The target is a nuclear transport factor 2 family protein from Pseudonocardia.

Target sequence: MTDEPIRTFLDALHSGDPERMQAVLADDVVLNSPILDDPIIGSGPATAVLGLLSSIIDDLTFGEVLTGEVHVAVHLTGTVDAHPIEAVDHLEFDPAGRVRTMTVLARPLAAVVALQNRLAPTLGAPALALVPEGAGGAGASA

Starting binder sequence: HKKKKRVKRRVKMPEKARNGDIATGEADFDLEFDENGNLESVKVDAKIKSSDPKLARNIAISIIIWLLMLIRYAQR

Co-folded model of the target and the binder:
Amino acid sequence: MTDEPIRTFLDALHSGDPERMQAVLADDVVLNSPILDDPIIGSGPATAVLGLLSSIIDDLTFGEVLTGEVHVAVHLTGTVDAHPIEAVDHLEFDPAGRVRTMTVLARPLAAVVALQNRLAPTLGAPALALVPEGAGGAGASA
Amino acid sequence: HKKKKRVKRRVKMPEKARNGDIATGEADFDLEFDENGNLESVKVDAKIKSSDPKLARNIAISIIIWLLMLIRYAQR
Repeated sequence: MTDEPIRTFLDALHSGDPERMQAVLADDVVLNSPILDDPIIGSGPATAVLGLLSSIIDDLTFGEVLTGEVHVAVHLTGTVDAHPIEAVDHLEFDPAGRVRTMTVLARPLAAVVALQNRLAPTLGAPALALVPEGAGGAGASA
Repeated sequence: HKKKKRVKRRVKMPEKARNGDIATGEADFDLEFDENGNLESVKVDAKIKSSDPKLARNIAISIIIWLLMLIRYAQR
């Protein structure tokens, strides 16, 4: 795997240009988000979700790139509503150098919940609340 | 100066579900901005075909997000 497809993908994300972003995705790309159960399929919908995520995550910074035989992992960091978020984009490219599969893995839980709650109105996902054990419950949970 | 910015884009939105259902969408965006970059008009012609209402809704949401991205990028 050469670095050219990886750099092209990262530059497209950095550009903020939806047409450049769509162009680096395979037409039938499969995007697995850290939030939605079902995959997002197709370069049009995938570009929409990635664009929405880029608008929600502040100070998005790409870190180390780890290259295997088939997959590439890109470490990234940012902030969602003042919650630091850390993620890995796990990518597979097609022979033309476009992303065929992308899985986003993210932490910690509070940041992922904040991300879920920013996406909920747009994607129809439920809003979530983190309730520490014993704070909102009876405290008698055994 | 009377020069206004206009953005015209056509975007195709195929989506395939695990059960083999296929949704397709196509949207034509026509946006006009004044000379200060303020949005003056929006026209969206969208066509969505799907065997599954959930896939159709997902395509519709994607079209709305594309509209917002095009507006934001044009105002940069």

All structures and outcomes here are computed predictions, and none has been checked by experiment.

The first variant introduced I59L and A74L into the binder's helix, where neither original residue kept a steady contact with the target. The modelled interface improved, and this variant became the incumbent. L59 settled against the target's P45, while L74 made no lasting contact. Elsewhere, the binder's P14 reached target D27 and its W66 gained a hydrogen bond to target Q22, although the K54 salt bridge to target D38 and some packing by R9 and I61 were lost. Leucine favors helices and suits a nonpolar proline ring, but the two mutations could not be credited separately.

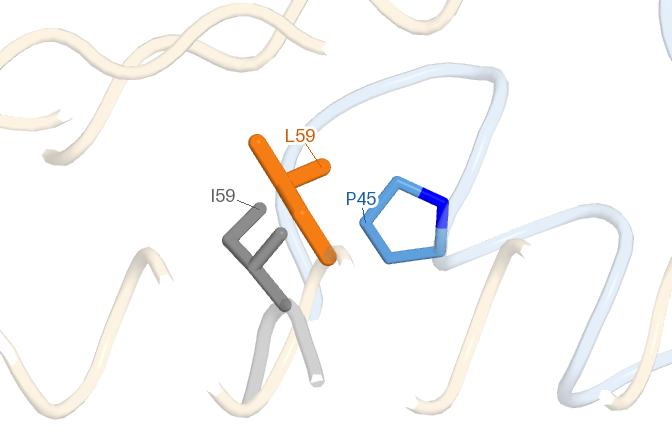
Binder mutation I59L near target P45, with the old side chain in gray, the new one in orange and target residues in blue. The close-ups each come from a single predicted structure, whose polar contacts are dashed; the text counts only contacts that most of the models share.

Y73A shortened a helix residue that lay against the target's loop residues G16 and D17. The variant ranked worse, and no reliable bound arrangement was predicted. A flat aromatic ring can cover the exposed backbone around a glycine, which alanine's methyl group was probably too small to do.

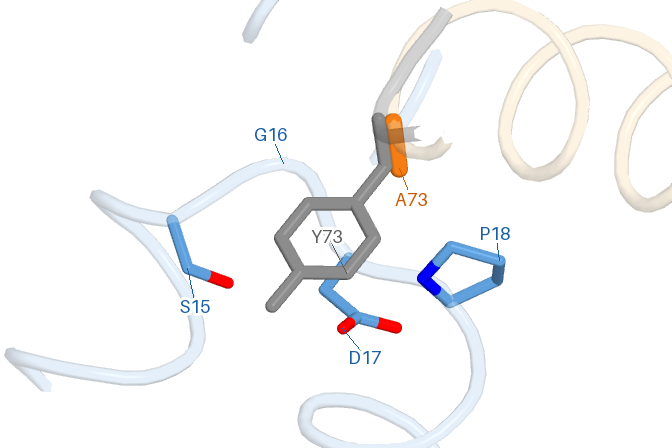
Y73A beside target S15, G16, D17 and P18.

Next came A17L, in the binder's first strand, with R72Y in its helix. The alanine had grazed target I41, and the arginine had rested on target S55. This pair underperformed in silico. L17 did pack against I41, and binder S62 met target P45, but Y72 had no steady partner. Giving up a flexible polar side chain beside a serine may have cost more than the new packing returned.

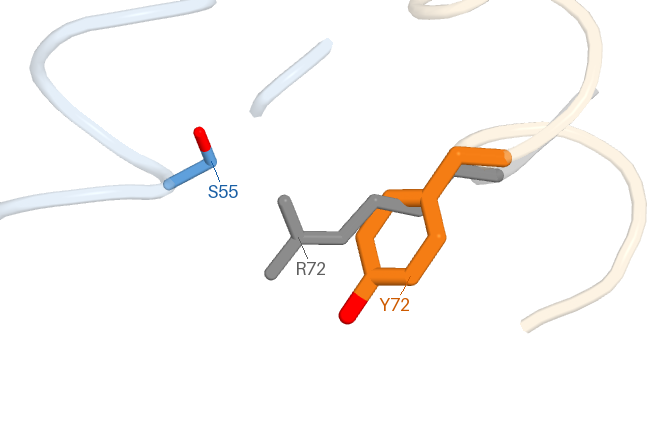
R72Y beside target S55.

Another variant combined R72Y with I65F, replacing a helix isoleucine nestled among the target's A48, L52 and T122. The predicted loss was large, and the binder could no longer be placed with confidence. Since the previous variant had stayed docked with R72Y, suspicion fell on the phenylalanine, whose rigid ring may have crowded the site.

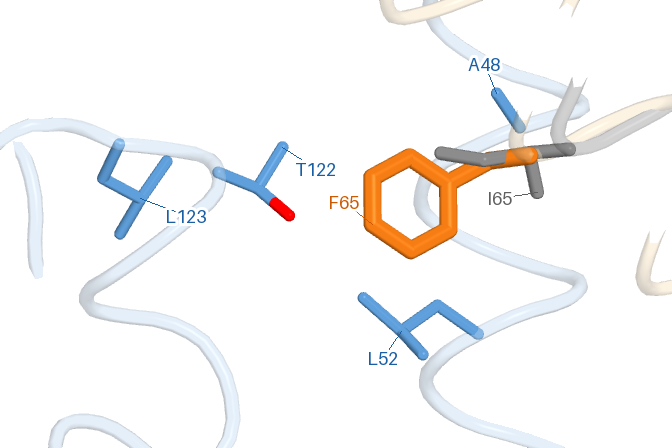
I65F among target A48, L52, T122 and L123.

M13N, R18F, W66L and Y73N were then made together. Binder M13 had touched target G44, binder R18 had brushed V30, and Y73 had covered G16 and D17. W66, in the helix, had lain against the target's P18, E19 and T47 while hydrogen bonding to Q22. The modelled interface deteriorated sharply, leaving no trustworthy contacts to inspect. Removing both large aromatics was a plausible cause, though no single mutation was isolated.

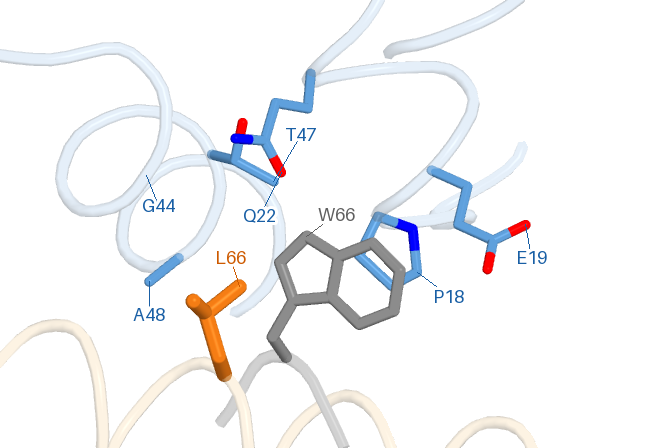
W66L near target P18, E19, Q22, G44, T47 and A48.

A17D, R18K, W66V and Y73S altered the same two aromatics, along with the binder residues that lightly touched target I41 and V30. This variant ranked far worse and lacked a dependable docking mode. Valine has neither tryptophan's breadth nor its hydrogen bond donor, and serine covers little surface, so the helix had probably lost much of its footing.

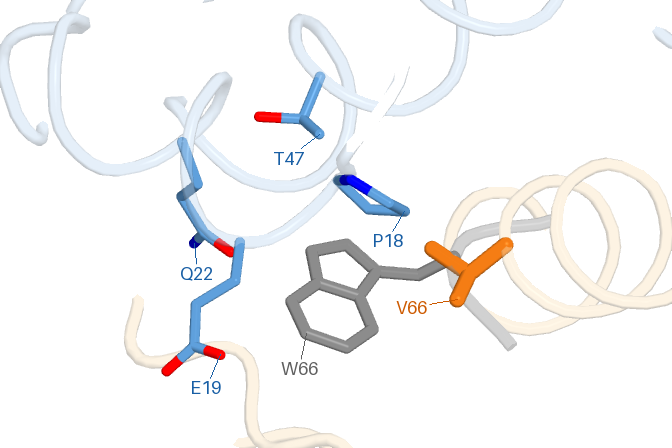
W66V near target P18, E19, Q22 and T47.

L59Y and R72K changed the helix residues resting on target P45 and S55, respectively. The modelled interaction got weaker. Y59 still met P45, but K72 only skimmed S55, and binder W66 lost its hydrogen bond to Q22. New contacts from binder R18, K54 and S62 to target T101, D38 and P45 did not compensate. The bulkier tyrosine may have shifted the helix, or lysine may have been a poor substitute for arginine's broad tip.

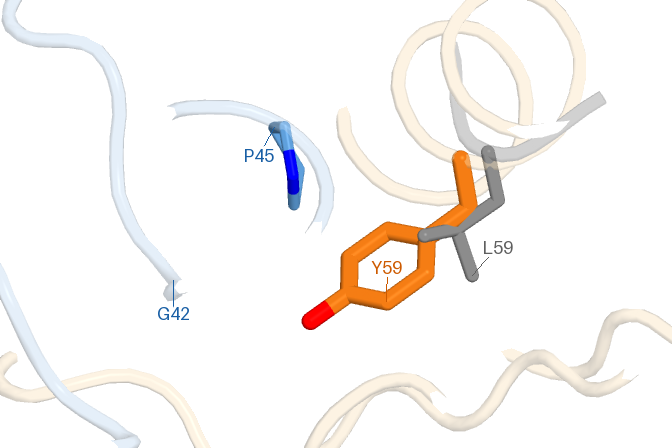
L59Y beside target G42 and P45.

R76L replaced the binder's terminal residue, which had donated a hydrogen bond to the backbone of target S15. The ranking was essentially unchanged, and the incumbent stayed. L76 found no steady partner, and binder R72 slipped off S55. Neither contact therefore seemed essential, and a bond from a mobile chain end may be worth little.

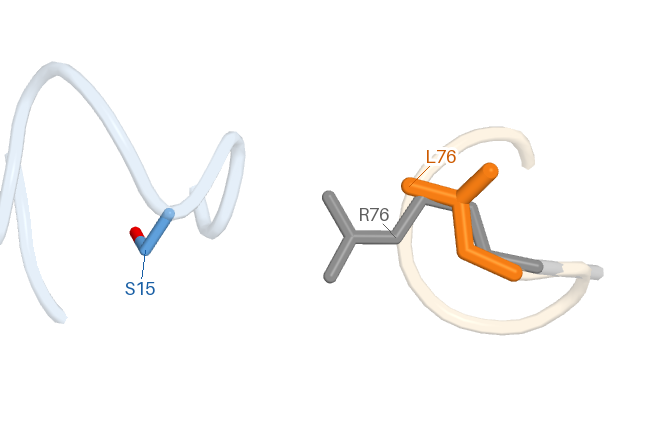
R76L beside target S15.

In the binder's first strand, E15S shortened a glutamate that leaned on target P45. This variant performed about as well as the incumbent in silico and was not kept. The new serine formed a hydrogen bond to the backbone of target I41, apparently trading one modest interaction for another.

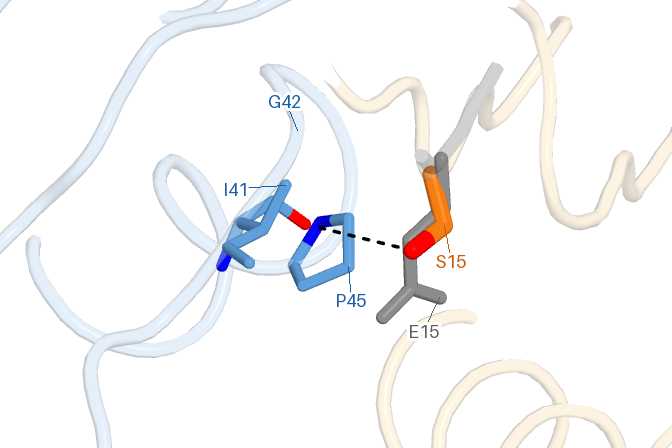
E15S near target I41, G42 and P45.

P14K and W66R were tried as a pair. The strand proline had contacted target D27, and the tryptophan had spanned P18, E19, Q22 and T47. A large predicted loss followed, with no credible placement of the binder. Arginine might seem a good partner for E19, but it probably could not replace a broad ring against P18 and T47. This variant alone could not say which mutation was responsible.

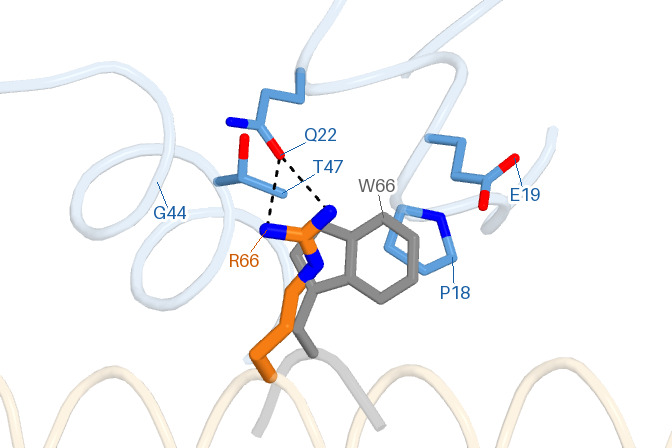
W66R near target P18, E19, Q22, G44 and T47.

Y73R put a positive charge in place of the ring covering target G16 and D17. It underperformed in silico, and the bound arrangement became uncertain. Together with Y73A, this suggested that the loop favored tyrosine's flat surface, and that a charge complementary to D17 was not enough.

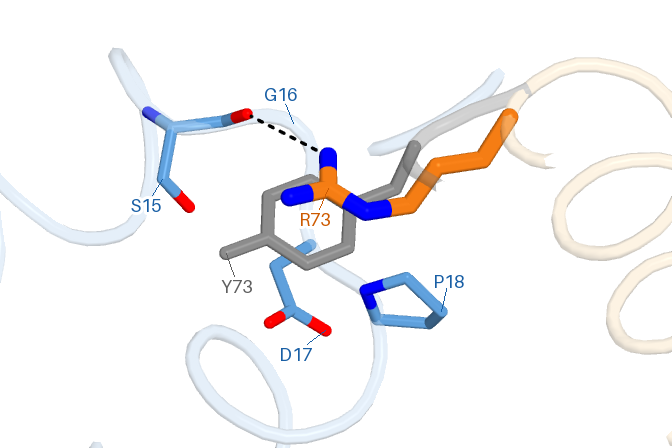
Y73R beside target S15, G16, D17 and P18.

The next variant carried K12E, I61Y, I65T and Y73R. The backbone of binder K12 had hydrogen bonded to target Q22, I61 had grazed T122, I65 had sat among A48, L52 and T122, and Y73 had covered the G16 loop. The modelled interface deteriorated badly, and no convincing complex emerged. The loss exceeded that of Y73R alone, perhaps partly because threonine brought a hydroxyl into a mostly nonpolar site.

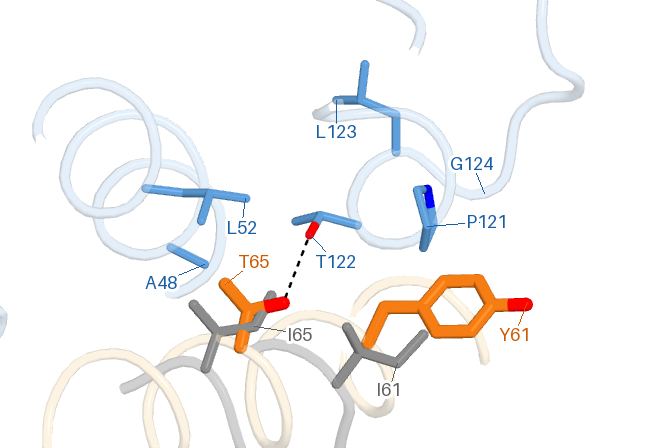
I65T and I61Y near target A48, L52, P121, T122, L123 and G124.

M13Q and W66S replaced the methionine on target G44 and the tryptophan on the P18 patch with polar residues. The variant ranked much worse and could not be docked reliably. Every replacement of W66 had now accompanied a large predicted loss, which pointed to the tryptophan as an anchor, although it was never mutated alone.

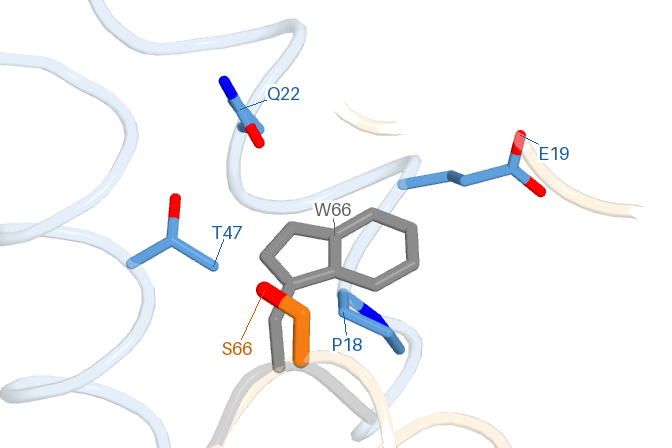
W66S near target P18, E19, Q22 and T47, with the variant laid onto the earlier design's pose.

P14K was then tested by itself, removing the strand proline that touched target D27. The modelled interaction got much stronger, and the variant became the incumbent. K14 itself only brushed the target's I41, G42, S43 and P45. However, binder K16 formed a backbone-to-backbone hydrogen bond with I41, and binder R18 made a salt bridge to D38, while R72 left S55. Proline restricts the backbone and lacks an amide hydrogen, so removing it probably let the strand align with the target's loop. The result also implicated W66R in the earlier pair's loss.

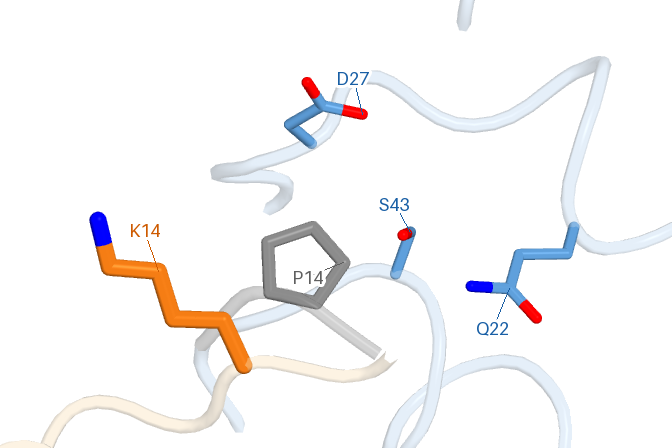
P14K near target Q22, D27 and S43.

K12N, E15F, L70V and Y73F followed. In the binder's strand, K12 had bonded to target Q22 through its backbone and E15 had leaned on P45. In its helix, L70 had touched target P18, and Y73 had covered S15, G16 and D17. The predicted loss was severe, and the binder's position was unresolved. Valine's shorter reach and poorer fit in helices, or the missing tyrosine hydroxyl, might have contributed, but so might either strand mutation.

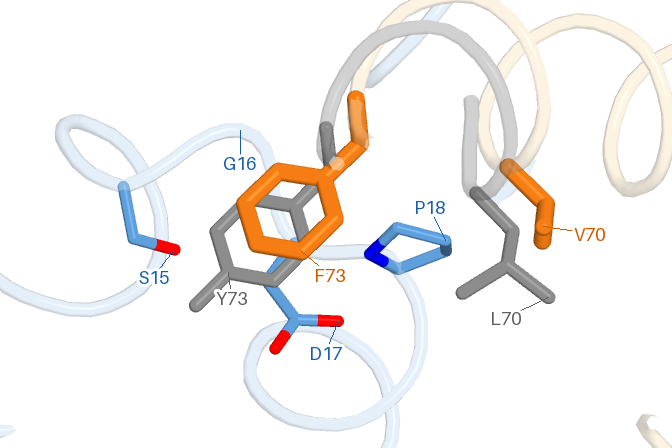
Y73F and L70V beside target S15, G16, D17 and P18.

L31I and K47D, in the binder's second and third strands, were combined with N58Q and I61T in its helix. Of the original residues, only I61 reached the target, glancing off T122. This variant outperformed the incumbent in silico and replaced it. T61 still only glanced off T122, and the others remained without steady partners, so the contacts did not explain the gain.

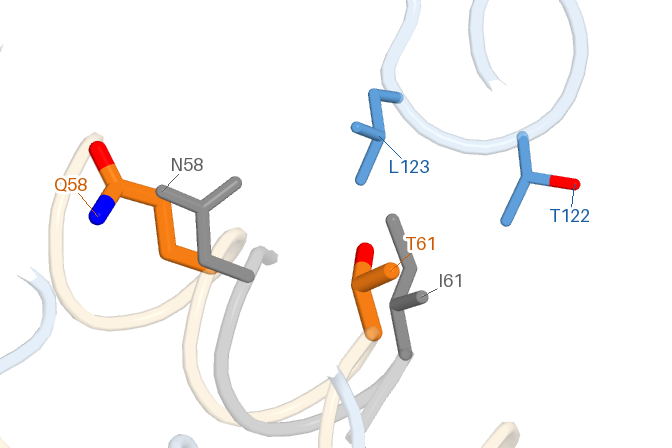
I61T and N58Q near target T122 and L123.

S62M and I65L changed neighboring turns of the binder's helix, where the serine had touched target P45 and the isoleucine A48, L52 and T122. The modelled interface improved, and both mutations were kept. M62 extended across the target's P45, A48, V49 and L123, while L65 retained the isoleucine's partners. Binder M69 gained contact with target G16 and left T47. Methionine's long, flexible side chain probably filled nonpolar space beyond serine's reach, though leucine may also have helped.

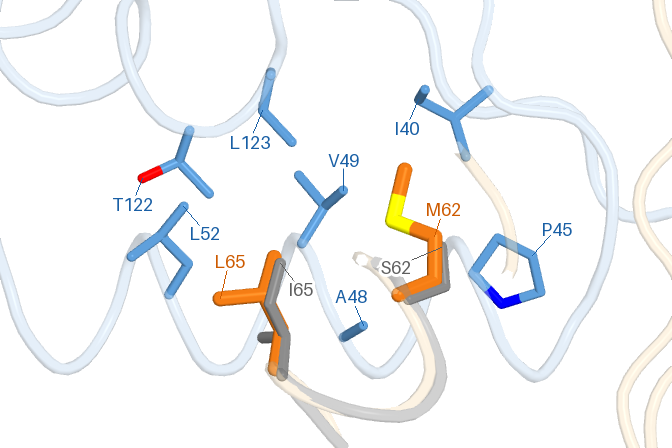
I65L and S62M near target I40, P45, A48, V49, L52, T122 and L123.

This was the best design overall. It carried P14K, L31I, K47D, N58Q, I59L, I61T, S62M, I65L and A74L, ranked far above the starting binder and had a confidently predicted interface.

Final binder sequence: HKKKKRVKRRVKMKEKARNGDIATGEADFDIEFDENGNLESVKVDADIKSSDPKLARQLATMIILWLLMLIRYLQR

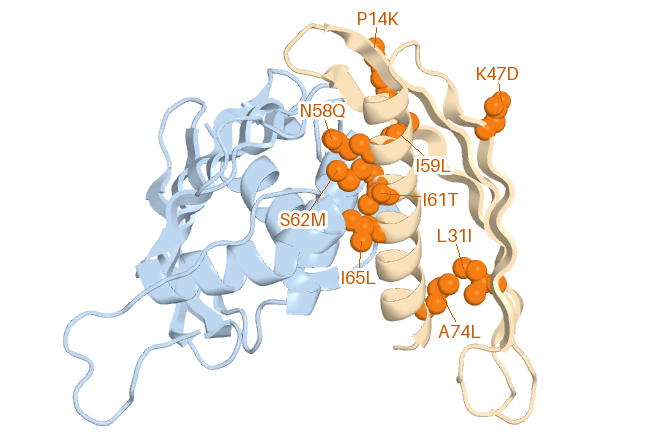
The final complex, with the target in pale blue, the binder in pale orange and side chains that differ from the start as orange spheres.

For this target, the predictions favor a helix offering both aromatic and aliphatic side chains. Binder W66 covers the target's P18, E19 and T47 and hydrogen bonds to Q22, while Y73 lies over G16 and D17, with M69 and L70 adding nonpolar cover around P18. The target patch formed by P45, A48, V49, L52, T122 and L123 suits methionine at binder position 62 and leucine or isoleucine at 65.

Alongside the helix, the models favor a strand free of proline at 14, with the backbone of binder K16 bonded to target I41 and arginines at 9 and 18 facing target E19 and D38. Binder positions 15 and 76 appear more forgiving. The clearest thing to avoid is a small or charged replacement for Y73. Replacing W66 or R72, or putting an aromatic or polar residue at 65, also looks unfavorable, although that evidence comes only from combined mutations.